# Side-chain swaps in a minibinder for an HPt domain-containing protein

The target was an HPt domain-containing protein from Candidatus Wallbacteria.

Target sequence: MTKKVLFDKIINMNEMKLCEINENIKHFDQPAFLEKLLGNRELFDELVGYACQQVPDELQNIKKACETKNAEKARNIAHKIKGTALNMCFGPFAELTIKFEETCGSDESAAYSLFSKMELEWKNIKAEIDRGSK

Starting binder sequence: QSSKTFGEVLLEFLQRQVDRLGREGKLSEKAIRELRELLREGRRRIESKDADYPAVSSAIKEIVAKIEADIEEAKRQ

Folding the sequences together gives this model.
Amino acid sequence: MTKKVLFDKIINMNEMKLCEINENIKHFDQPAFLEKLLGNRELFDELVGYACQQVPDELQNIKKACETKNAEKARNIAHKIKGTALNMCFGPFAELTIKFEETCGSDESAAYSLFSKMELEWKNIKAEIDRGSK
Amino acid sequence: QSSKTFGEVLLEFLQRQVDRLGREGKLSEKAIRELRELLREGRRRIESKDADYPAVSSAIKEIVAKIEADIEEAKRQ
Repeated sequence: MTKKVLFDKIINMNEMKLCEINENIKHFDQPAFLEKLLGNRELFDELVGYACQQVPDELQNIKKACETKNAEKARNIAHKIKGTALNMCFGPFAELTIKFEETCGSDESAAYSLFSKMELEWKNIKAEIDRGSK
Repeated sequence: QSSKTFGEVLLEFLQRQVDRLGREGKLSEKAIRELRELLREGRRRIESKDADYPAVSSAIKEIVAKIEADIEEAKRQ
């Protein structure tokens, strides 16, 4: 490994570290989502309300699909949740949902472990929503 | 199951806004037709098979920006 390649590697690691310092763990990146909506606060509030009503129902429907071993249904619901999470800037939730969608048809035990983490992550998002509304 | 995707709900909220503004006389008939056509195209883009997240997010941003601009322009007339 040449000194130039090592130096570039160190610079890239430092850039990653600076990004991580600026990127606190955000369960719900509300500023990023509001920016996507061009600052439209009414639309922001309506879509947050939609997620608060729909995501718990969708998580319960995944649980039921897993209990009845319907991997196709579980995957389809997870795909919908993934779209919501990515568009609304639920970063960690999106990561868990992507992994669940990839796993649910091939490793039932791992998929259910991922699902349990999804349930916990939603509680983290809800807590940030409640805190941000004050 | 009748749960809707994020994109479907967003377009429904915007469709309702366009319809309300039309009933209130705050948009020209031409603007209403153009916005409805844009919303139909937006729905088609979102319903197209499993576009990756960047493509879906970009399409939603584009539609929101266009609709917000037309709504704001209508307020000035």

Every structure and outcome here reflects a prediction model's reading of the interface, not a laboratory measurement.

## Step 1: p.Leu10Phe and p.Val56Leu

According to the structural model, the binder swaps p.Leu10Phe and p.Val56Leu decreased binding to the target. Leu10, in the binder's first helix, had rested against the target's Leu43 and Leu47, while Val56, in the third helix, only grazed target Asn87. Both swaps added bulk, so crowding was plausible, but the variant could not be placed reliably and neither swap could be singled out. The starting design remained the baseline, the best design so far.

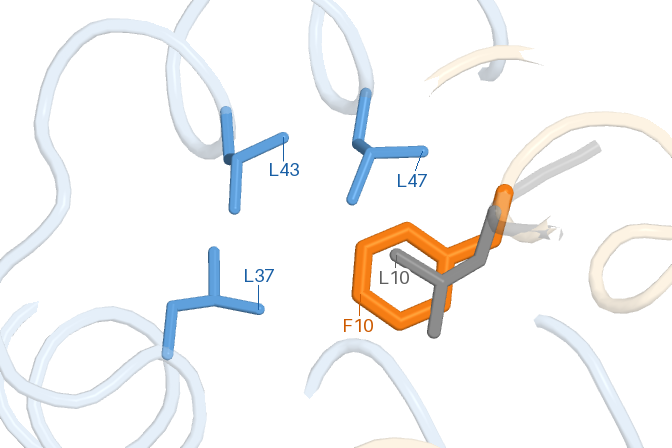
The p.Leu10Phe swap, with the old side chain in gray, the new one in orange, and target Leu37, Leu43 and Leu47 in blue. In every panel, a dashed line is a polar contact in that particular model; the discussion ignores those that don't recur across predictions.

## Step 2: p.Lys4Pro and p.Glu68Arg

With p.Lys4Pro and p.Glu68Arg, the binder's predicted hold on the target tightened. In the opening loop, Lys4 had made a backbone hydrogen bond to target Tyr50, whereas Pro4 had no lasting partner. In the third helix, Glu68's hydrogen bond to target Asn40 gave way to a salt bridge between Arg68 and target Glu35.

The binder also shifted, bringing its Phe6 against target Ala51 and its Leu10 against target Leu37 and Asn87. Either swap could have driven the gain, and both entered the baseline.

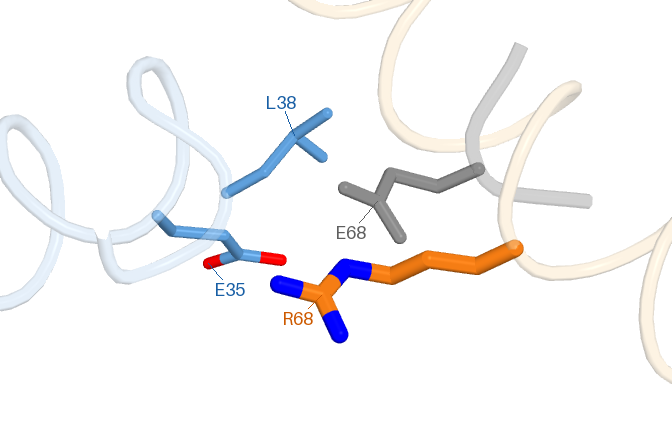
The p.Glu68Arg swap near target Glu35 and Leu38, with the old binder laid onto the new pose.

## Step 3: p.Ser57Glu

When p.Ser57Glu was introduced, the modelled complex was much weaker. Ser57, in the third helix, had hydrogen-bonded to target Lys36 and to the backbone of target Leu86. Glutamate is longer and cannot donate a hydrogen bond as serine does, so it may have fitted poorly in this pose. No dependable arrangement emerged, and the baseline stood.

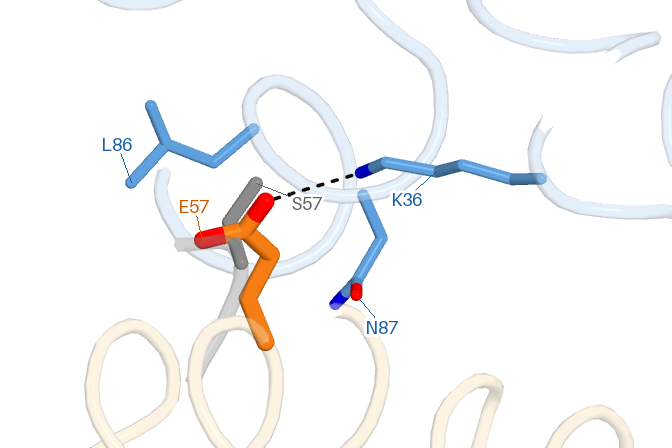
The p.Ser57Glu swap beside target Lys36, Leu86 and Asn87.

## Step 4: p.Phe6Tyr and p.Gln17Glu

Once it carried p.Phe6Tyr and p.Gln17Glu, the binder was predicted to bind far more loosely. In the first helix, Phe6 had nestled among target Leu47, Tyr50, Ala51, Thr84 and Met88, and Gln17 had leaned on target Leu38. Putting a hydroxyl or a charge against these largely nonpolar surfaces could be costly, though the model gave no trustworthy pose to inspect. Both swaps were dropped.

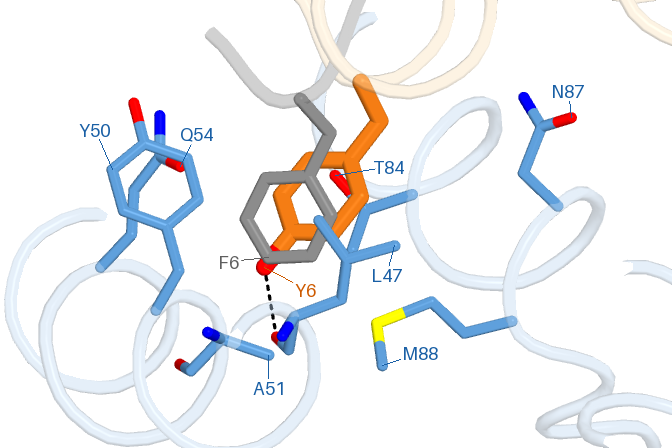
The p.Phe6Tyr swap among target residues including Leu47, Tyr50, Thr84 and Met88.

## Step 5: p.Leu10Glu

One would expect the p.Leu10Glu variant to bind much more weakly than the baseline. The binder's Leu10 had sat against target Phe33, Leu37 and Asn87, and with glutamate there the binder found no convincing position. The likely cost was pulling a charged group out of water into a mostly greasy patch. The swap was discarded.

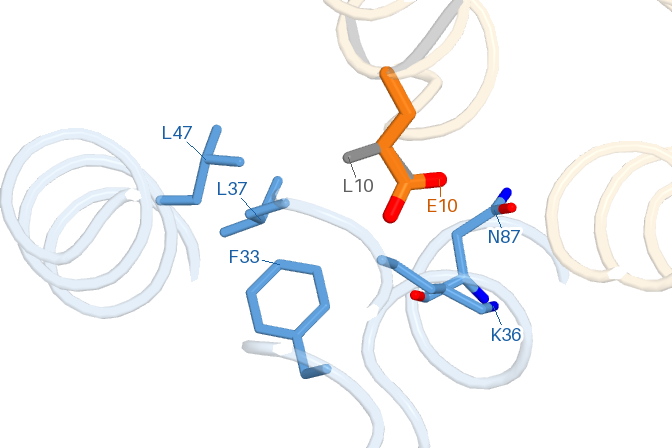
The p.Leu10Glu variant laid onto the earlier pose, near target Phe33, Leu37 and Asn87.

## Step 6: p.Phe6Met and p.Phe13Ile

According to the model, p.Phe6Met and p.Phe13Ile together decreased binding. Met6 kept most of Phe6's neighbours but lost target Thr84. Further along the first helix, Phe13 had covered target Leu37, Leu38, Asn40 and Leu43, whereas Ile13 met Leu43 and Leu47. Both replacements were hydrophobic, suggesting that the shape of at least one aromatic ring mattered too. The baseline kept both phenylalanines.

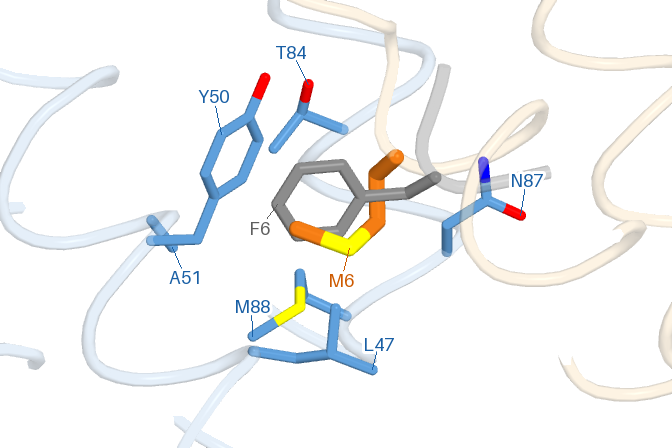
The p.Phe6Met swap near target Leu47, Tyr50, Ala51, Thr84 and Met88.

## Step 7: p.Ser3Asp and p.Leu10Phe

With p.Ser3Asp and p.Leu10Phe, the computed hold on the target loosened sharply. Ser3, in the opening loop, had only brushed target Tyr50, while Leu10 lay against target Phe33, Leu37 and Asn87. The variant had no reliable pose and was set aside. As in step 1, phenylalanine may have been too large for position 10, but the new charge at position 3 could also have been responsible.

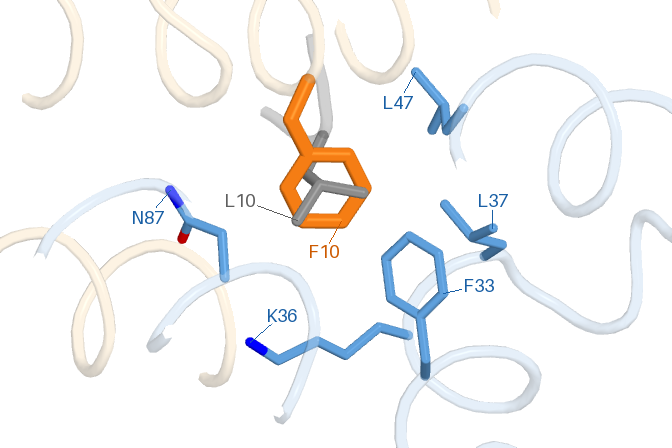
The p.Leu10Phe swap near target Phe33, Leu37, Leu47 and Asn87.

## Step 8: p.Ser57Glu and p.Arg68Gln

When p.Ser57Glu and p.Arg68Gln were introduced together, the predicted complex was tighter. Glu57 replaced serine's hydrogen bonds with a salt bridge to target Lys36. Gln68 gave up the bridge to target Glu35 and hydrogen-bonded to the backbone of target Leu38. The binder moved again, and its Ser3 gained hydrogen bonds to target Glu58 and Lys80.

On its own, p.Ser57Glu had fared very badly against the same baseline in step 3. Its effect thus depended on position 68, perhaps because glutamine allowed a pose with room for the glutamate. Both swaps were carried forward.

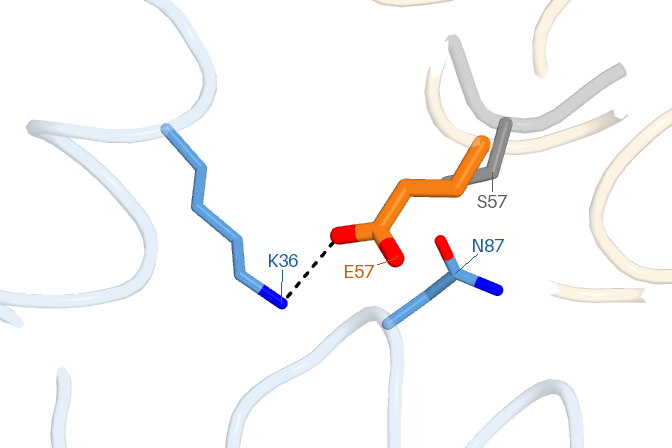
The p.Ser57Glu swap beside target Lys36 and Asn87, with the old binder laid onto the new pose.

## Step 9: p.Phe6His and p.Glu57Lys

Once p.Phe6His and p.Glu57Lys were in place, the modelled binder bound far more loosely. Phe6 had touched target Leu47, Thr84, Asn87 and Met88, and Glu57 had paired with target Lys36. Histidine may have been too polar for that pocket, and lysine may have been repelled by Lys36. The variant lacked a credible pose, the two effects could not be separated, and neither swap was kept.

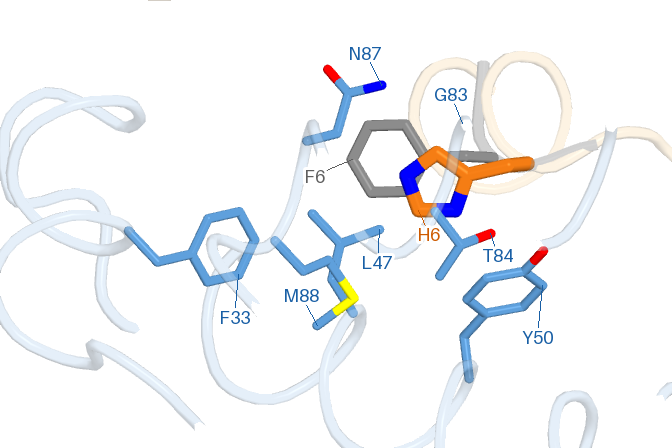
The p.Phe6His swap laid onto the earlier pose, among target residues including Leu47, Thr84, Asn87 and Met88.

## Step 10: p.Val9Thr

Compared with the baseline, the p.Val9Thr variant was expected to bind much more weakly. Val9, in the first helix, had pressed against target Tyr50. Threonine has nearly the same shape, with a hydroxyl in place of a methyl, yet the binder no longer settled clearly on the target. The site probably needed a nonpolar surface, and valine stayed.

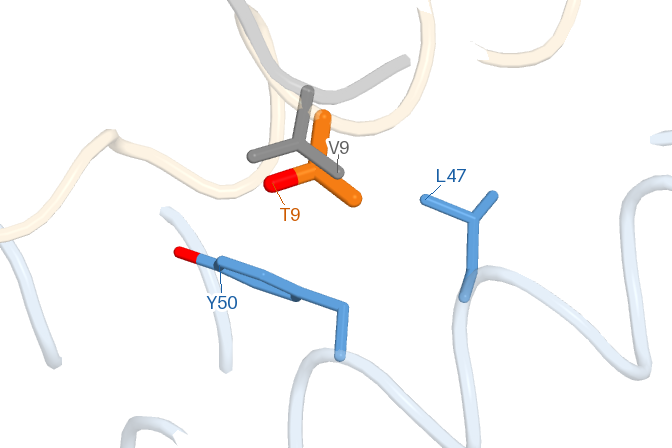
The p.Val9Thr variant laid onto the earlier pose, beside target Leu47 and Tyr50.

## Step 11: p.Arg20Lys

The structural model indicated that p.Arg20Lys greatly decreased binding. Arg20, in the first helix, had formed a salt bridge with target Glu42. Lys20 kept the charge but made no persistent contact, and the binder's Gln17 lost its hydrogen bond to target Asn40. Arginine's longer reach and broad guanidinium group may have been what sustained the bridge. Arg20 was retained.

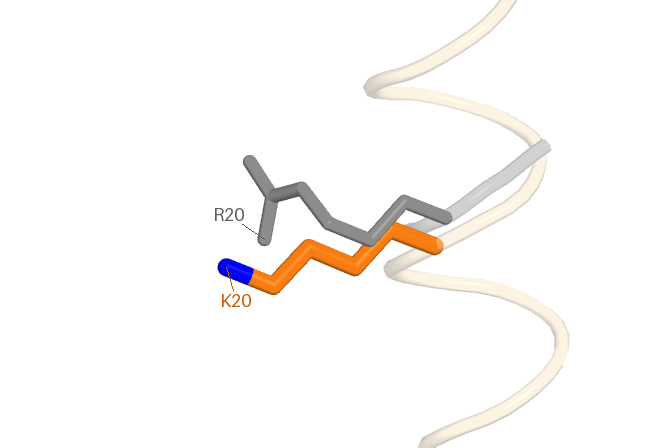
The p.Arg20Lys swap, with the old binder laid onto the new pose and no target residue close enough to draw.

## Step 12: p.Phe13Trp

With p.Phe13Trp, the binder's predicted grip loosened greatly. Phe13 had lain against target Glu46, Leu47 and Tyr50, while Trp13 met Glu42, Leu43 and Glu46 in a shifted pose. The binder's Leu14 lost touch with target Leu43, and its Gln17 lost hydrogen bonds to target Asn40 and Glu42. The bigger ring seemed to displace its neighbours along the helix, and the swap was rejected.

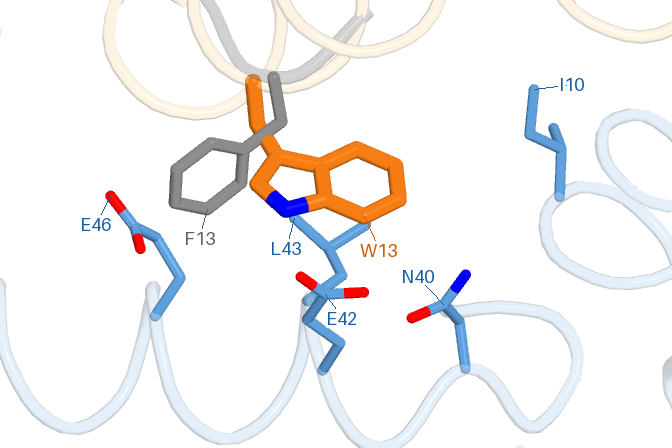
The p.Phe13Trp swap near target Asn40, Glu42, Leu43 and Glu46, with the old binder laid onto the new pose.

## Step 13: p.Ser2Gln

When p.Ser2Gln was introduced, the computed complex was much weaker. Ser2, in the opening loop, had scarcely reached target Lys80, and Gln2 made no stable contact. The contacts did not explain so large a loss. The baseline was unchanged.

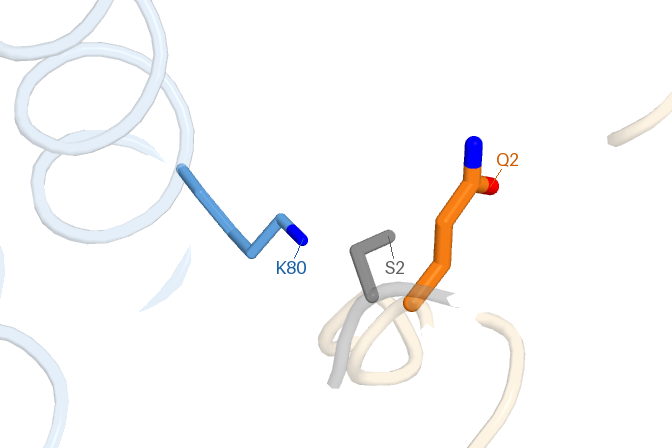
The p.Ser2Gln swap near target Lys80.

## Step 14: p.Asp50Asn

Once it carried p.Asp50Asn, the binder was predicted to bind more loosely. This loop position had no regular contact with the target before or after losing its negative charge. The binder's Gln68 even gained a hydrogen bond to target Asn40, so the interface offered no clear reason for the decline. Asp50 stayed.

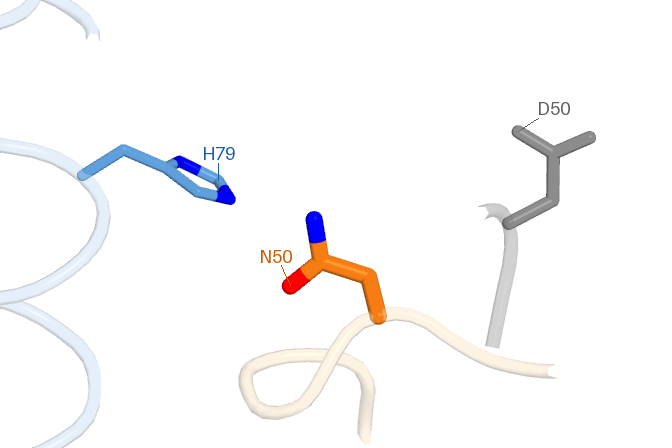
The p.Asp50Asn swap near target His79, with the old binder laid onto the new pose.

## Step 15: p.Leu10Ala

One would expect the p.Leu10Ala variant to bind far more tightly than the baseline. Leu10 had touched target Leu43 and Leu47, and Ala10 reached only Leu47. Although the binder's Phe13 lost contact with target Leu47 and Tyr50, its Val9 now met Leu47, its Phe6 gained a backbone hydrogen bond to Tyr50, and its Ser3 hydrogen-bonded to target Gln54.

Alanine is small, nonpolar and comfortable in helices, and it may have let the start of the first helix seat better. That would fit the poor results with charged glutamate and with the pairs containing bulky phenylalanine, though those came from earlier baselines. The swap was kept.

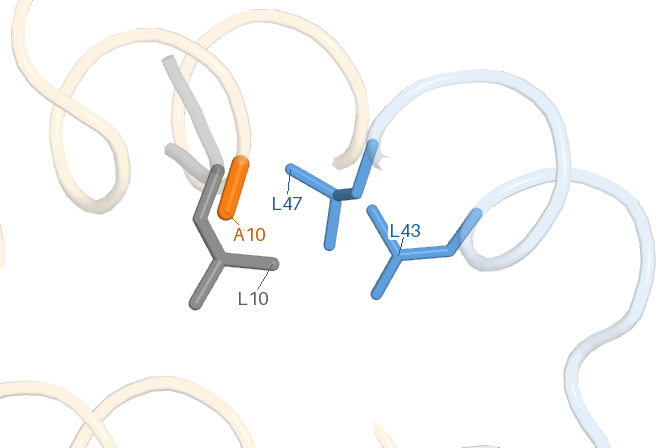
The p.Leu10Ala swap beside target Leu43 and Leu47.

## Step 16: p.Ile46Val and p.Ala74His

According to the structural model, p.Ile46Val and p.Ala74His left binding essentially unaffected. Binder position 46 lay in the second helix and position 74 in the third. Neither engaged the target consistently before or after, which fitted the neutral result. The swaps were not carried forward.

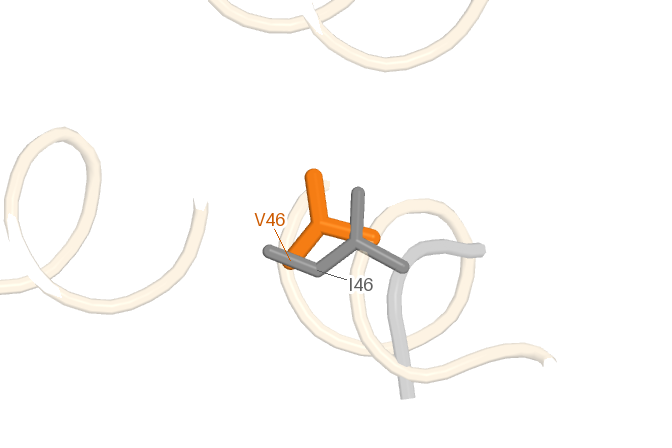
The p.Ile46Val swap, with no target residue close enough to draw.

## The resulting design and the target's preferences

The best design came from step 15 and was predicted to bind far better than the start, with a confidently modelled interface. Its net swaps were p.Lys4Pro, p.Leu10Ala, p.Ser57Glu and p.Glu68Gln.

Final binder sequence: QSSPTFGEVALEFLQRQVDRLGREGKLSEKAIRELRELLREGRRRIESKDADYPAVESAIKEIVAKIQADIEEAKRQ

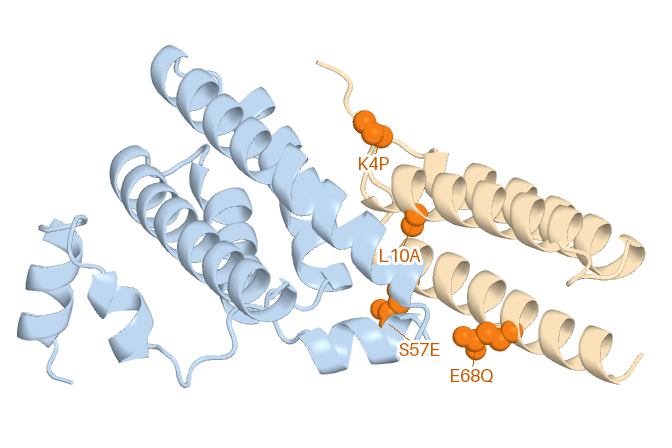
The final complex, with the target in pale blue, the binder in pale orange, and side chains that differ from the start as orange spheres.

The predictions favored a closely fitted nonpolar face on the binder's first helix: phenylalanine at 6 among target Phe33, Leu47, Tyr50 and Met88, valine at 9, a small alanine at 10, and phenylalanine at 13 beside target Leu43.

Polar contacts flanked that face. At one end, binder Ser3 bonded to target Gln54 and Lys80. At the other, binder Arg16 paired with target Glu46, while Gln17 and Arg20 engaged target Glu42. On the third helix, Tyr53 and Val64 rested on target Leu86 and Leu38 respectively, and the model favored Glu57 facing target Lys36 when Gln68 accompanied it.

The predictions argued against added polarity at binder positions 9 and 10, tryptophan at 13, lysine at 20, and Glu57 alongside Arg68. Replacing Phe6 or enlarging position 10 also looked unfavorable, though only in paired swaps. Ser2 and Asp50 appeared worth keeping, for reasons the contacts did not reveal.